The target was a DUF1488 domain-containing protein from Paraburkholderia sp. PGU19, possibly one domain of the full protein. Its site was a largely hydrophobic patch of strands bordered by loops, and the binder was a 126-residue nanobody.

Target sequence: MAASNELRIMRRGGDLFFNHVYDDTILMIQVTHECLADVFGSEGAPDQDVKTLQANLSAIVKVATEKALRGEASPIRVTVADF

Starting nanobody: QVQLVESGGGSVQAGGSLRLSCAASGNTVSNYNFGWFRQAPGKEREGVAALITLLEDAYYADSVKGRFTVSLDNAKNTVYLQMNSLKPEDTALYYCAAVSIRRPGISLKTESFDYWGQGTQVTVSA

Here is the predicted structure of the unmutated complex.
Amino acid sequence: MAASNELRIMRRGGDLFFNHVYDDTILMIQVTHECLADVFGSEGAPDQDVKTLQANLSAIVKVATEKALRGEASPIRVTVADF
Amino acid sequence: QVQLVESGGGSVQAGGSLRLSCAASGNTVSNYNFGWFRQAPGKEREGVAALITLLEDAYYADSVKGRFTVSLDNAKNTVYLQMNSLKPEDTALYYCAAVSIRRPGISLKTESFDYWGQGTQVTVSA
């Protein structure tokens, strides 16, 4: 299964949504605005939130993948509580 | 429950194009993620493409990447598969499949999908 080269990110209600492929499975991931700010240091502007997400992608997808493997429903929410 | 009906199949020469339609009824397409599958005679049904409707994000089998495109028309409650640069190897019965958007994770495997259409035949001659 092949994804595009560019990560598609949707902003909704301040949170960021994107898809990630893990082990040929497509996961929909939601990262809360608070997580980007409080855990990863984003200053909160939309472009800074996107840059922060991209810079911390491996940590974010690790948490999301673990939550998906436990059977959490889509979208998989990544919050401050997960760190 | 959603019902799916494929259409748009037919015969075409290699290098040609076809667009398949998957008309959904009984529920809105926005509640489902979709897949396109195909089955050639004597072969197992294989995944061709998946569509995550929230982002309209599409994923493709390596064999069709760059030639096939999935799209969605919410107003017509229909999913499309645009097939370009067709090859004889693309000859198969093509199926549309759907699964709840709440399913955690989907893949290009039949087990990821709960609802299936009857299929539409695509035949590509050399």

All structures and shifts in binding described here came from computation, not experiment. Residues are numbered sequentially along each chain, without an antibody numbering scheme. Every change was made in the nanobody, on the best design so far, called the current lead.

In the first round, changing leucine 54 to valine in CDR2 left predicted binding steady. Leucine had lain against the target's Met10, Phe17 and Met28. The shorter valine kept both methionines, suggesting that the Phe17 contact was dispensable.

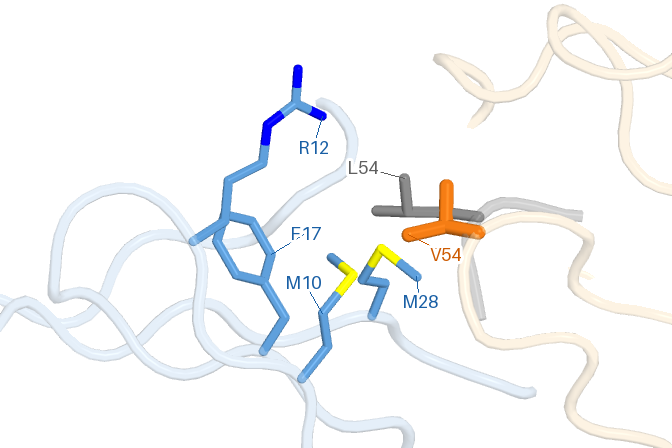
Leucine 54 to valine near target Met10, Phe17 and Met28, with the old side chain gray, the new one orange and target residues blue. Here and below, any dashes link polar atoms that lie close in one sampled model; the text counts only contacts that most of the models share.

Changing leucine 108 to glutamate in CDR3 was predicted to be highly detrimental. Leucine had rested on the target's Met1, whereas the variant could not be placed reliably on the target. A charge may have been unsuited to this nonpolar spot, but no dependable contacts were available to show it.

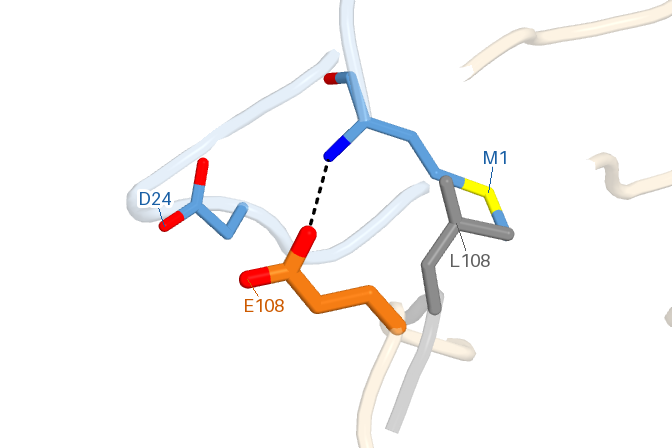
Leucine 108 to glutamate, with target Met1 and Asp24.

Against the current lead, leucine 54 to phenylalanine likely tied on binding. The ring kept the target's Met10, Phe17 and Met28 and also reached Arg12, so there appeared to be room for bulk but little reward for it.

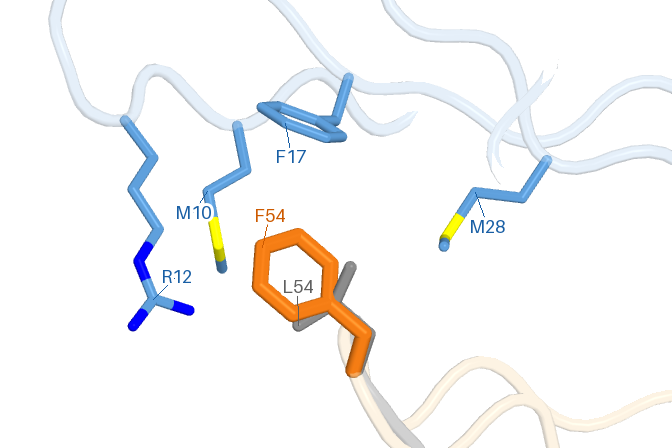
Leucine 54 to phenylalanine beside target Met10, Arg12, Phe17 and Met28.

Introducing leucine 55 to methionine with tyrosine 59 to phenylalanine, both in CDR2, tightened predicted binding and gave a new lead. Leucine had contacted the target's Met10 and Phe18, with a backbone hydrogen bond to Arg8. That bond was absent from this model, but the flexible methionine spread across Arg8, Met10, Phe17, Phe18, Asn19 and Met28. Phe59 retained the target's Met1, Ala3, Val21 and Ile26 and added Asn19, while the binder's Asp57 gained contact with Arg8. Either change could have driven the gain.

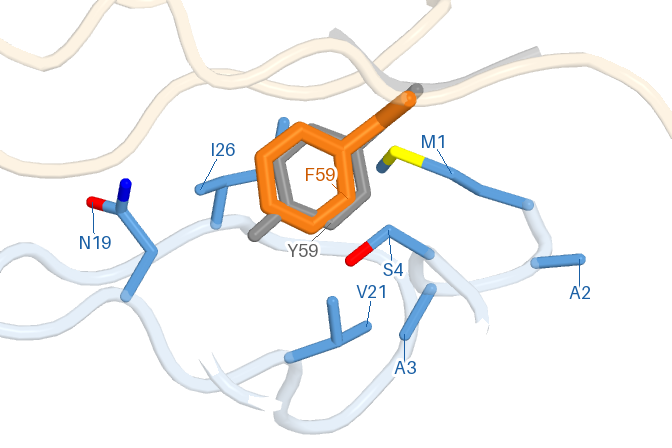
Tyrosine 59 to phenylalanine among target Met1, Ala3, Asn19, Val21 and Ile26.

Proline 104 to lysine, in CDR3, was likely detrimental to binding. Lysine preserved proline's contact with the target's Ala73 and hydrogen-bonded to the Gly71 backbone, but the backbone hydrogen bond between binder Arg102 and target Ser74 disappeared. Proline's rigidity may have held the loop in position for that bond.

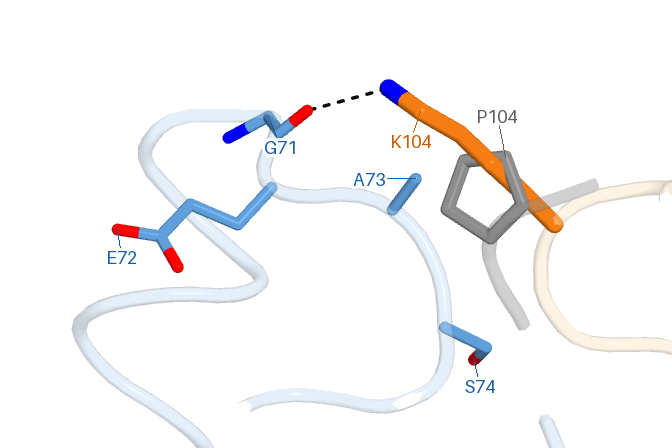
Proline 104 to lysine beside target Gly71, Glu72, Ala73 and Ser74.

Leucine 54 to serine, paired with isoleucine 101 to valine in CDR3, likely lost to the current lead. Serine only grazed the target's Met10 and Met28, where leucine had sat firmly, and position 101 stayed peripheral. Binder Met55 picked up target Ile9, while binder Asp57 lost Arg8. Reduced hydrophobic cover was a plausible cause, although the changes were not separated.

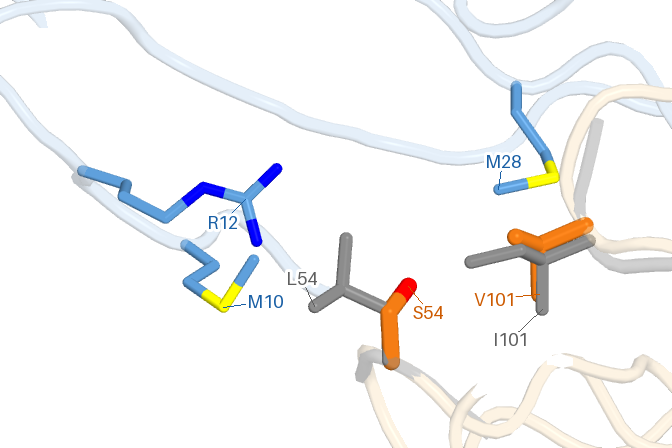
Leucine 54 to serine and isoleucine 101 to valine, with target Met10, Arg12 and Met28.

Combining leucine 54 to methionine with serine 100 to asparagine in CDR3 gave tighter predicted binding, and both were carried forward. Met54 extended from the target's Met10 and Met28 to Arg12 and Phe17, and binder Met55 gained Ile9. Neither residue at position 100 contacted the target consistently. Since phenylalanine 54 had reached the same residues without benefit, methionine's fit or an indirect effect of Asn100 may have mattered.

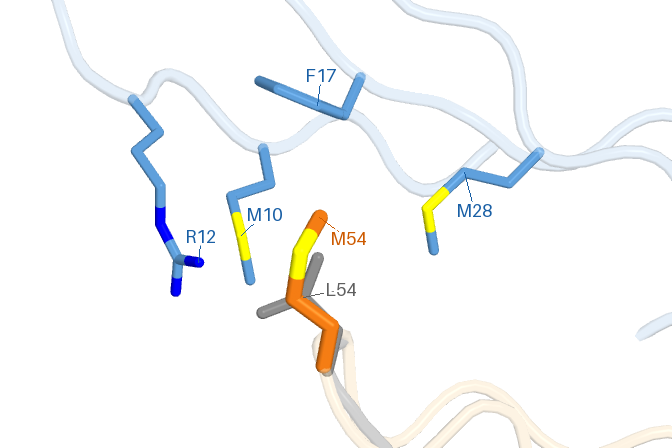
Leucine 54 to methionine beside target Met10, Arg12, Phe17 and Met28.

Arginine 103 to glycine, in CDR3, was predicted to be detrimental. Arginine had only brushed the target's Ser74, and glycine formed a backbone hydrogen bond with it. However, binder Arg102 lost its own bond to Ser74, and binder Met55 lost target Met28. Glycine's flexibility may have let the loop slip into a poorer arrangement.

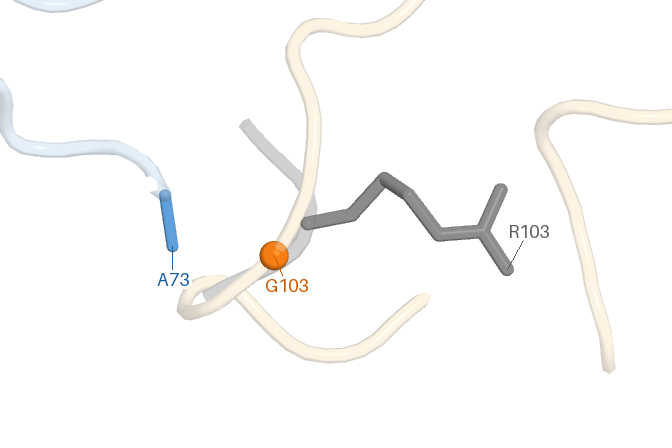
Arginine 103 to glycine near target Ala73.

Against the current lead, methionine 55 to valine likely lost by a wide margin. Methionine had covered the target's Arg8, Ile9, Met10, Phe17, Phe18 and Met28, whereas valine reached only the two methionines. The backbone hydrogen bonds from binder positions 55 and 56 to Arg8 also vanished. A short, branched side chain seemed unable to fill this part of the site.

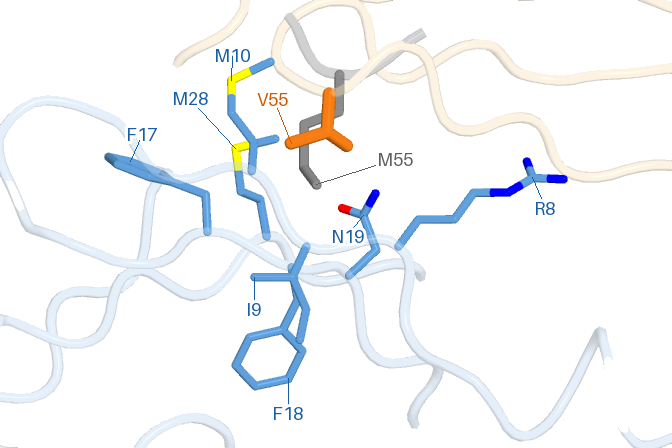
Methionine 55 to valine amid target Arg8, Ile9, Met10, Phe17, Phe18 and Met28.

Changing aspartate 57 to glutamate in CDR2 tightened predicted binding, and this variant became the current lead. Both acids lay against the target's Arg8 and hydrogen-bonded to Asn19, so the contacts did not explain the gain. The extra methylene may have allowed a more relaxed geometry.

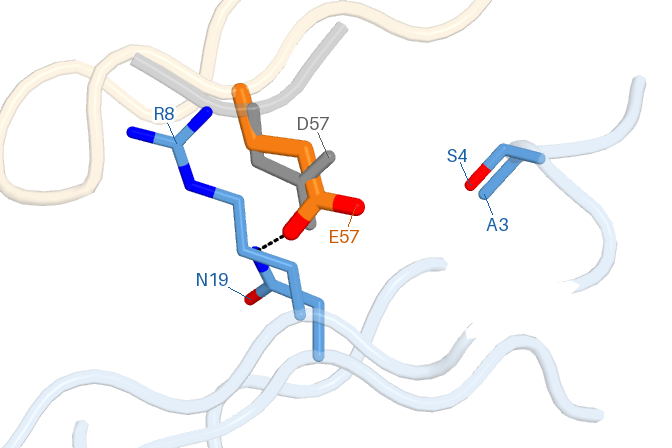
Aspartate 57 to glutamate near target Arg8 and Asn19.

Methionine 54 to glutamine, with serine 107 to arginine in CDR3, was likely neutral for binding, and neither was retained. Glutamine gave up the target's Met10 and Phe17 but kept Met28. Where serine had skimmed the target's Asp24 and Thr25, arginine lay against Thr25 and hydrogen-bonded to the Asp23 backbone. Loss and gain may have cancelled, or both may have been minor.

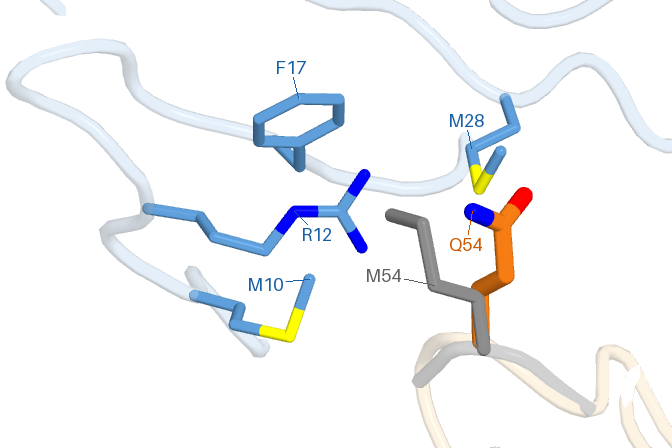
Methionine 54 to glutamine beside target Met10, Arg12, Phe17 and Met28.

Phenylalanine 59 to arginine likely lost heavily to the current lead. Arginine kept the target's Val21 and Ile26 and formed a salt bridge with Asp24 and a hydrogen bond to its backbone. It gave up Asn19, which binder Glu57 now leaned against, and binder Pro104 lost target Ala73. The new polar bonds apparently could not replace an aromatic ring on this nonpolar surface.

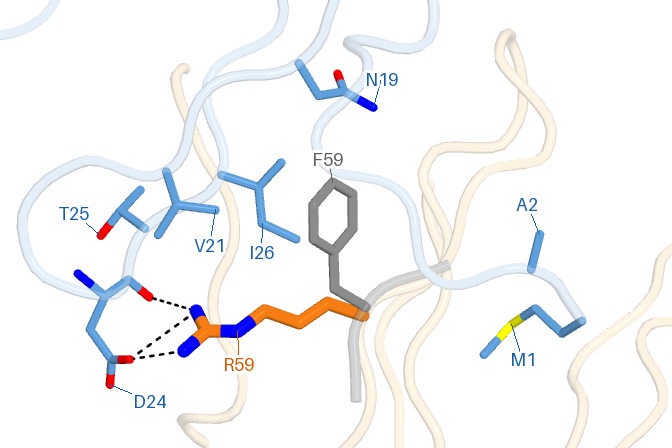
Phenylalanine 59 to arginine among target Asn19, Val21, Asp24 and Ile26.

Introducing phenylalanine 59 to isoleucine with proline 104 to lysine made predicted binding much looser. Isoleucine kept Ile26 but lost the target's Asn19 and Val21, and lysine traded Glu72 and Ala73 for a glancing contact with Ser74. The binder's Arg102 again lost its bond to Ser74, although Ile101 formed one. Lysine had been unfavorable alone, so isoleucine's share was uncertain.

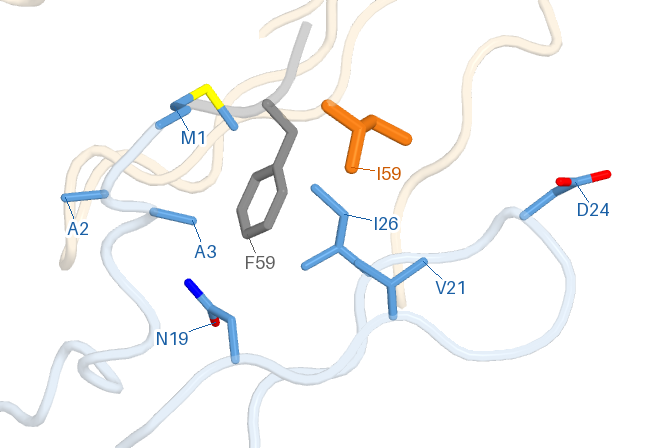
Phenylalanine 59 to isoleucine near target Asn19, Val21 and Ile26.

Isoleucine 52 to valine in CDR2, together with phenylalanine 59 to asparagine, was predicted to be highly detrimental. Valine preserved contact with the target's Asn19 and Ile26, but the small, polar asparagine lost Asn19 and Val21, reaching only Ile26. Binder Pro104 also shifted from target Ala73 to Gly71. The contacts pointed toward the missing ring, without isolating it.

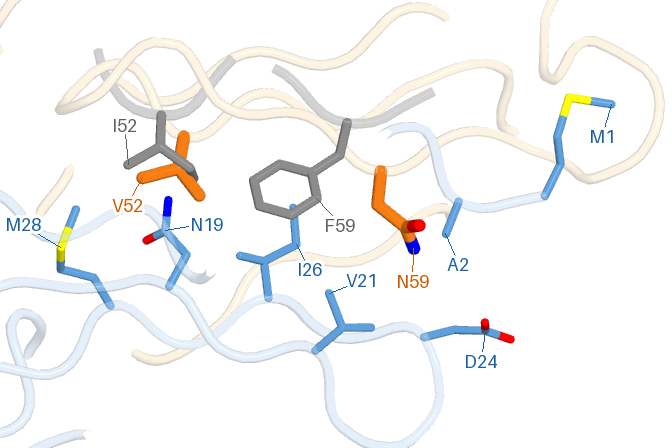
Phenylalanine 59 to asparagine and isoleucine 52 to valine, with target Asn19, Val21 and Ile26.

Against the current lead, glutamate 57 to tyrosine likely lost by a large margin. Tyrosine rested on the target's Asn19 but gave up the hydrogen bond to it and the Arg8 contact. Nearby, binder Met55 lost Arg8, and binder Phe59 lost Asn19 and Val21. The bulky, uncharged ring probably disturbed its neighbors while removing an acid from beside the arginine.

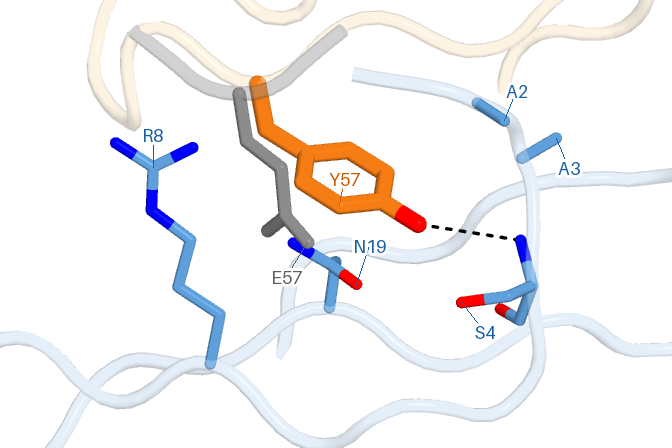
Glutamate 57 to tyrosine near target Arg8 and Asn19.

Changing phenylalanine 59 back to tyrosine, along with isoleucine 101 to asparagine, loosened predicted binding. Tyrosine held the target's Val21 and Ile26 but lost Asn19, while position 101 still only grazed Ser74. This was consistent with a preference for a ring without a hydroxyl, though Asn101 could have contributed.

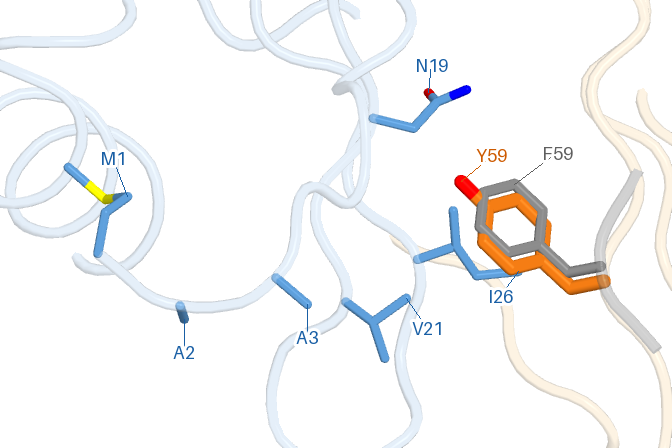
Phenylalanine 59 to tyrosine beside target Asn19, Val21 and Ile26.

Isoleucine 52 to valine with glutamate 56 to serine, both in CDR2, was likely neutral, and the lead was unchanged. Valine kept the target's Asn19 but lost Ile26, and serine, like glutamate, had only marginal contact with Arg8. Tolerance of Val52 here suggested that Asn59 had caused most of that earlier pair's loss.

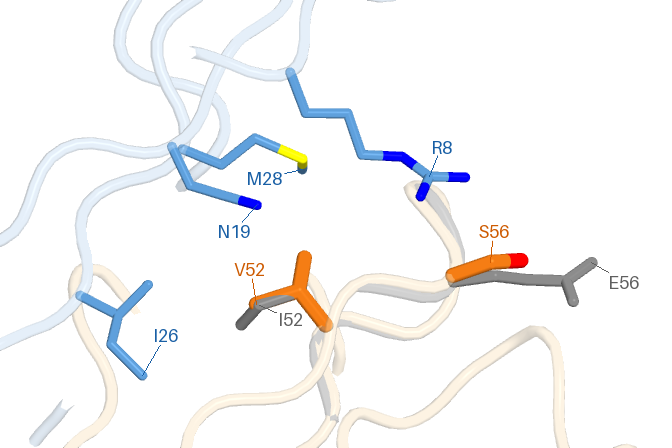
Isoleucine 52 to valine and glutamate 56 to serine, with target Arg8, Asn19 and Ile26.

Proline 104 to tyrosine with serine 107 to arginine likely lost heavily to the current lead. Tyrosine left the target's Glu72, contacted Ala68, Gly71 and Ala73, and hydrogen-bonded to the Ala68 backbone, while arginine settled on Thr25. The binder's framework residues Tyr60 and Lys65 gained hydrogen bonds to target Ala2 and Ala3. Yet the bond between binder Arg102 and target Ser74 broke, as it had whenever this proline was replaced, making position 104 the likelier cause.

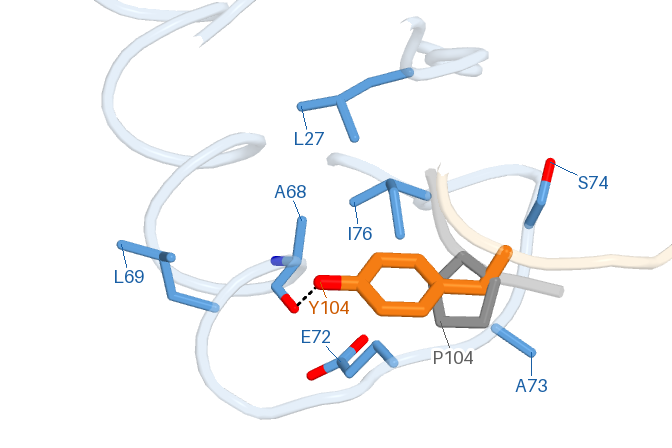
Proline 104 to tyrosine near target Ala68, Glu72, Ala73 and Ser74.

The best design overall carried Met54, Met55, Glu57, Phe59 and Asn100. It had a confidently modelled interface and was predicted to bind far better than the starting nanobody.

Final nanobody: QVQLVESGGGSVQAGGSLRLSCAASGNTVSNYNFGWFRQAPGKEREGVAALITMMEEAFYADSVKGRFTVSLDNAKNTVYLQMNSLKPEDTALYYCAAVNIRRPGISLKTESFDYWGQGTQVTVSA

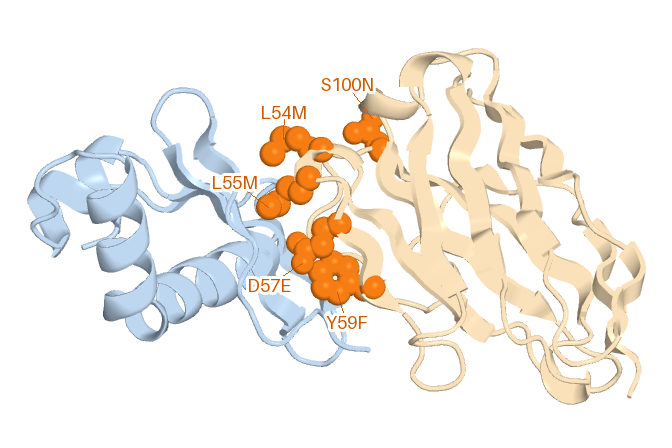
The whole final complex, with the target pale blue, the binder pale orange and side chains that differ from the start shown as orange spheres.

The predictions favored a binder whose CDR2 covered the target's hydrophobic strands. This meant a long, flexible, nonpolar side chain at position 55 over Met10, Phe17, Phe18 and Met28, and phenylalanine at 59 against Asn19, Val21 and Ile26. Between them, position 57 was best served by an acid, preferably glutamate, beside the target's Arg8 and Asn19. Position 54 accepted several sizes of hydrophobic residue, and positions 52 and 56 tolerated the smaller residues tried.

In CDR3, the predictions favored keeping Pro104 and Arg103, which appeared to support the backbone bond from Arg102 to the target's Ser74. The binder's Ile106 paired with the backbone of target Ile26 but was never varied. The changes to avoid were a short branched residue at 55, a bulky ring at 57, a nonaromatic residue at 59, glutamate at 108 and anything that displaced the Arg102 bond. New hydrogen bonds or a salt bridge at the margins did not make up for those predicted losses.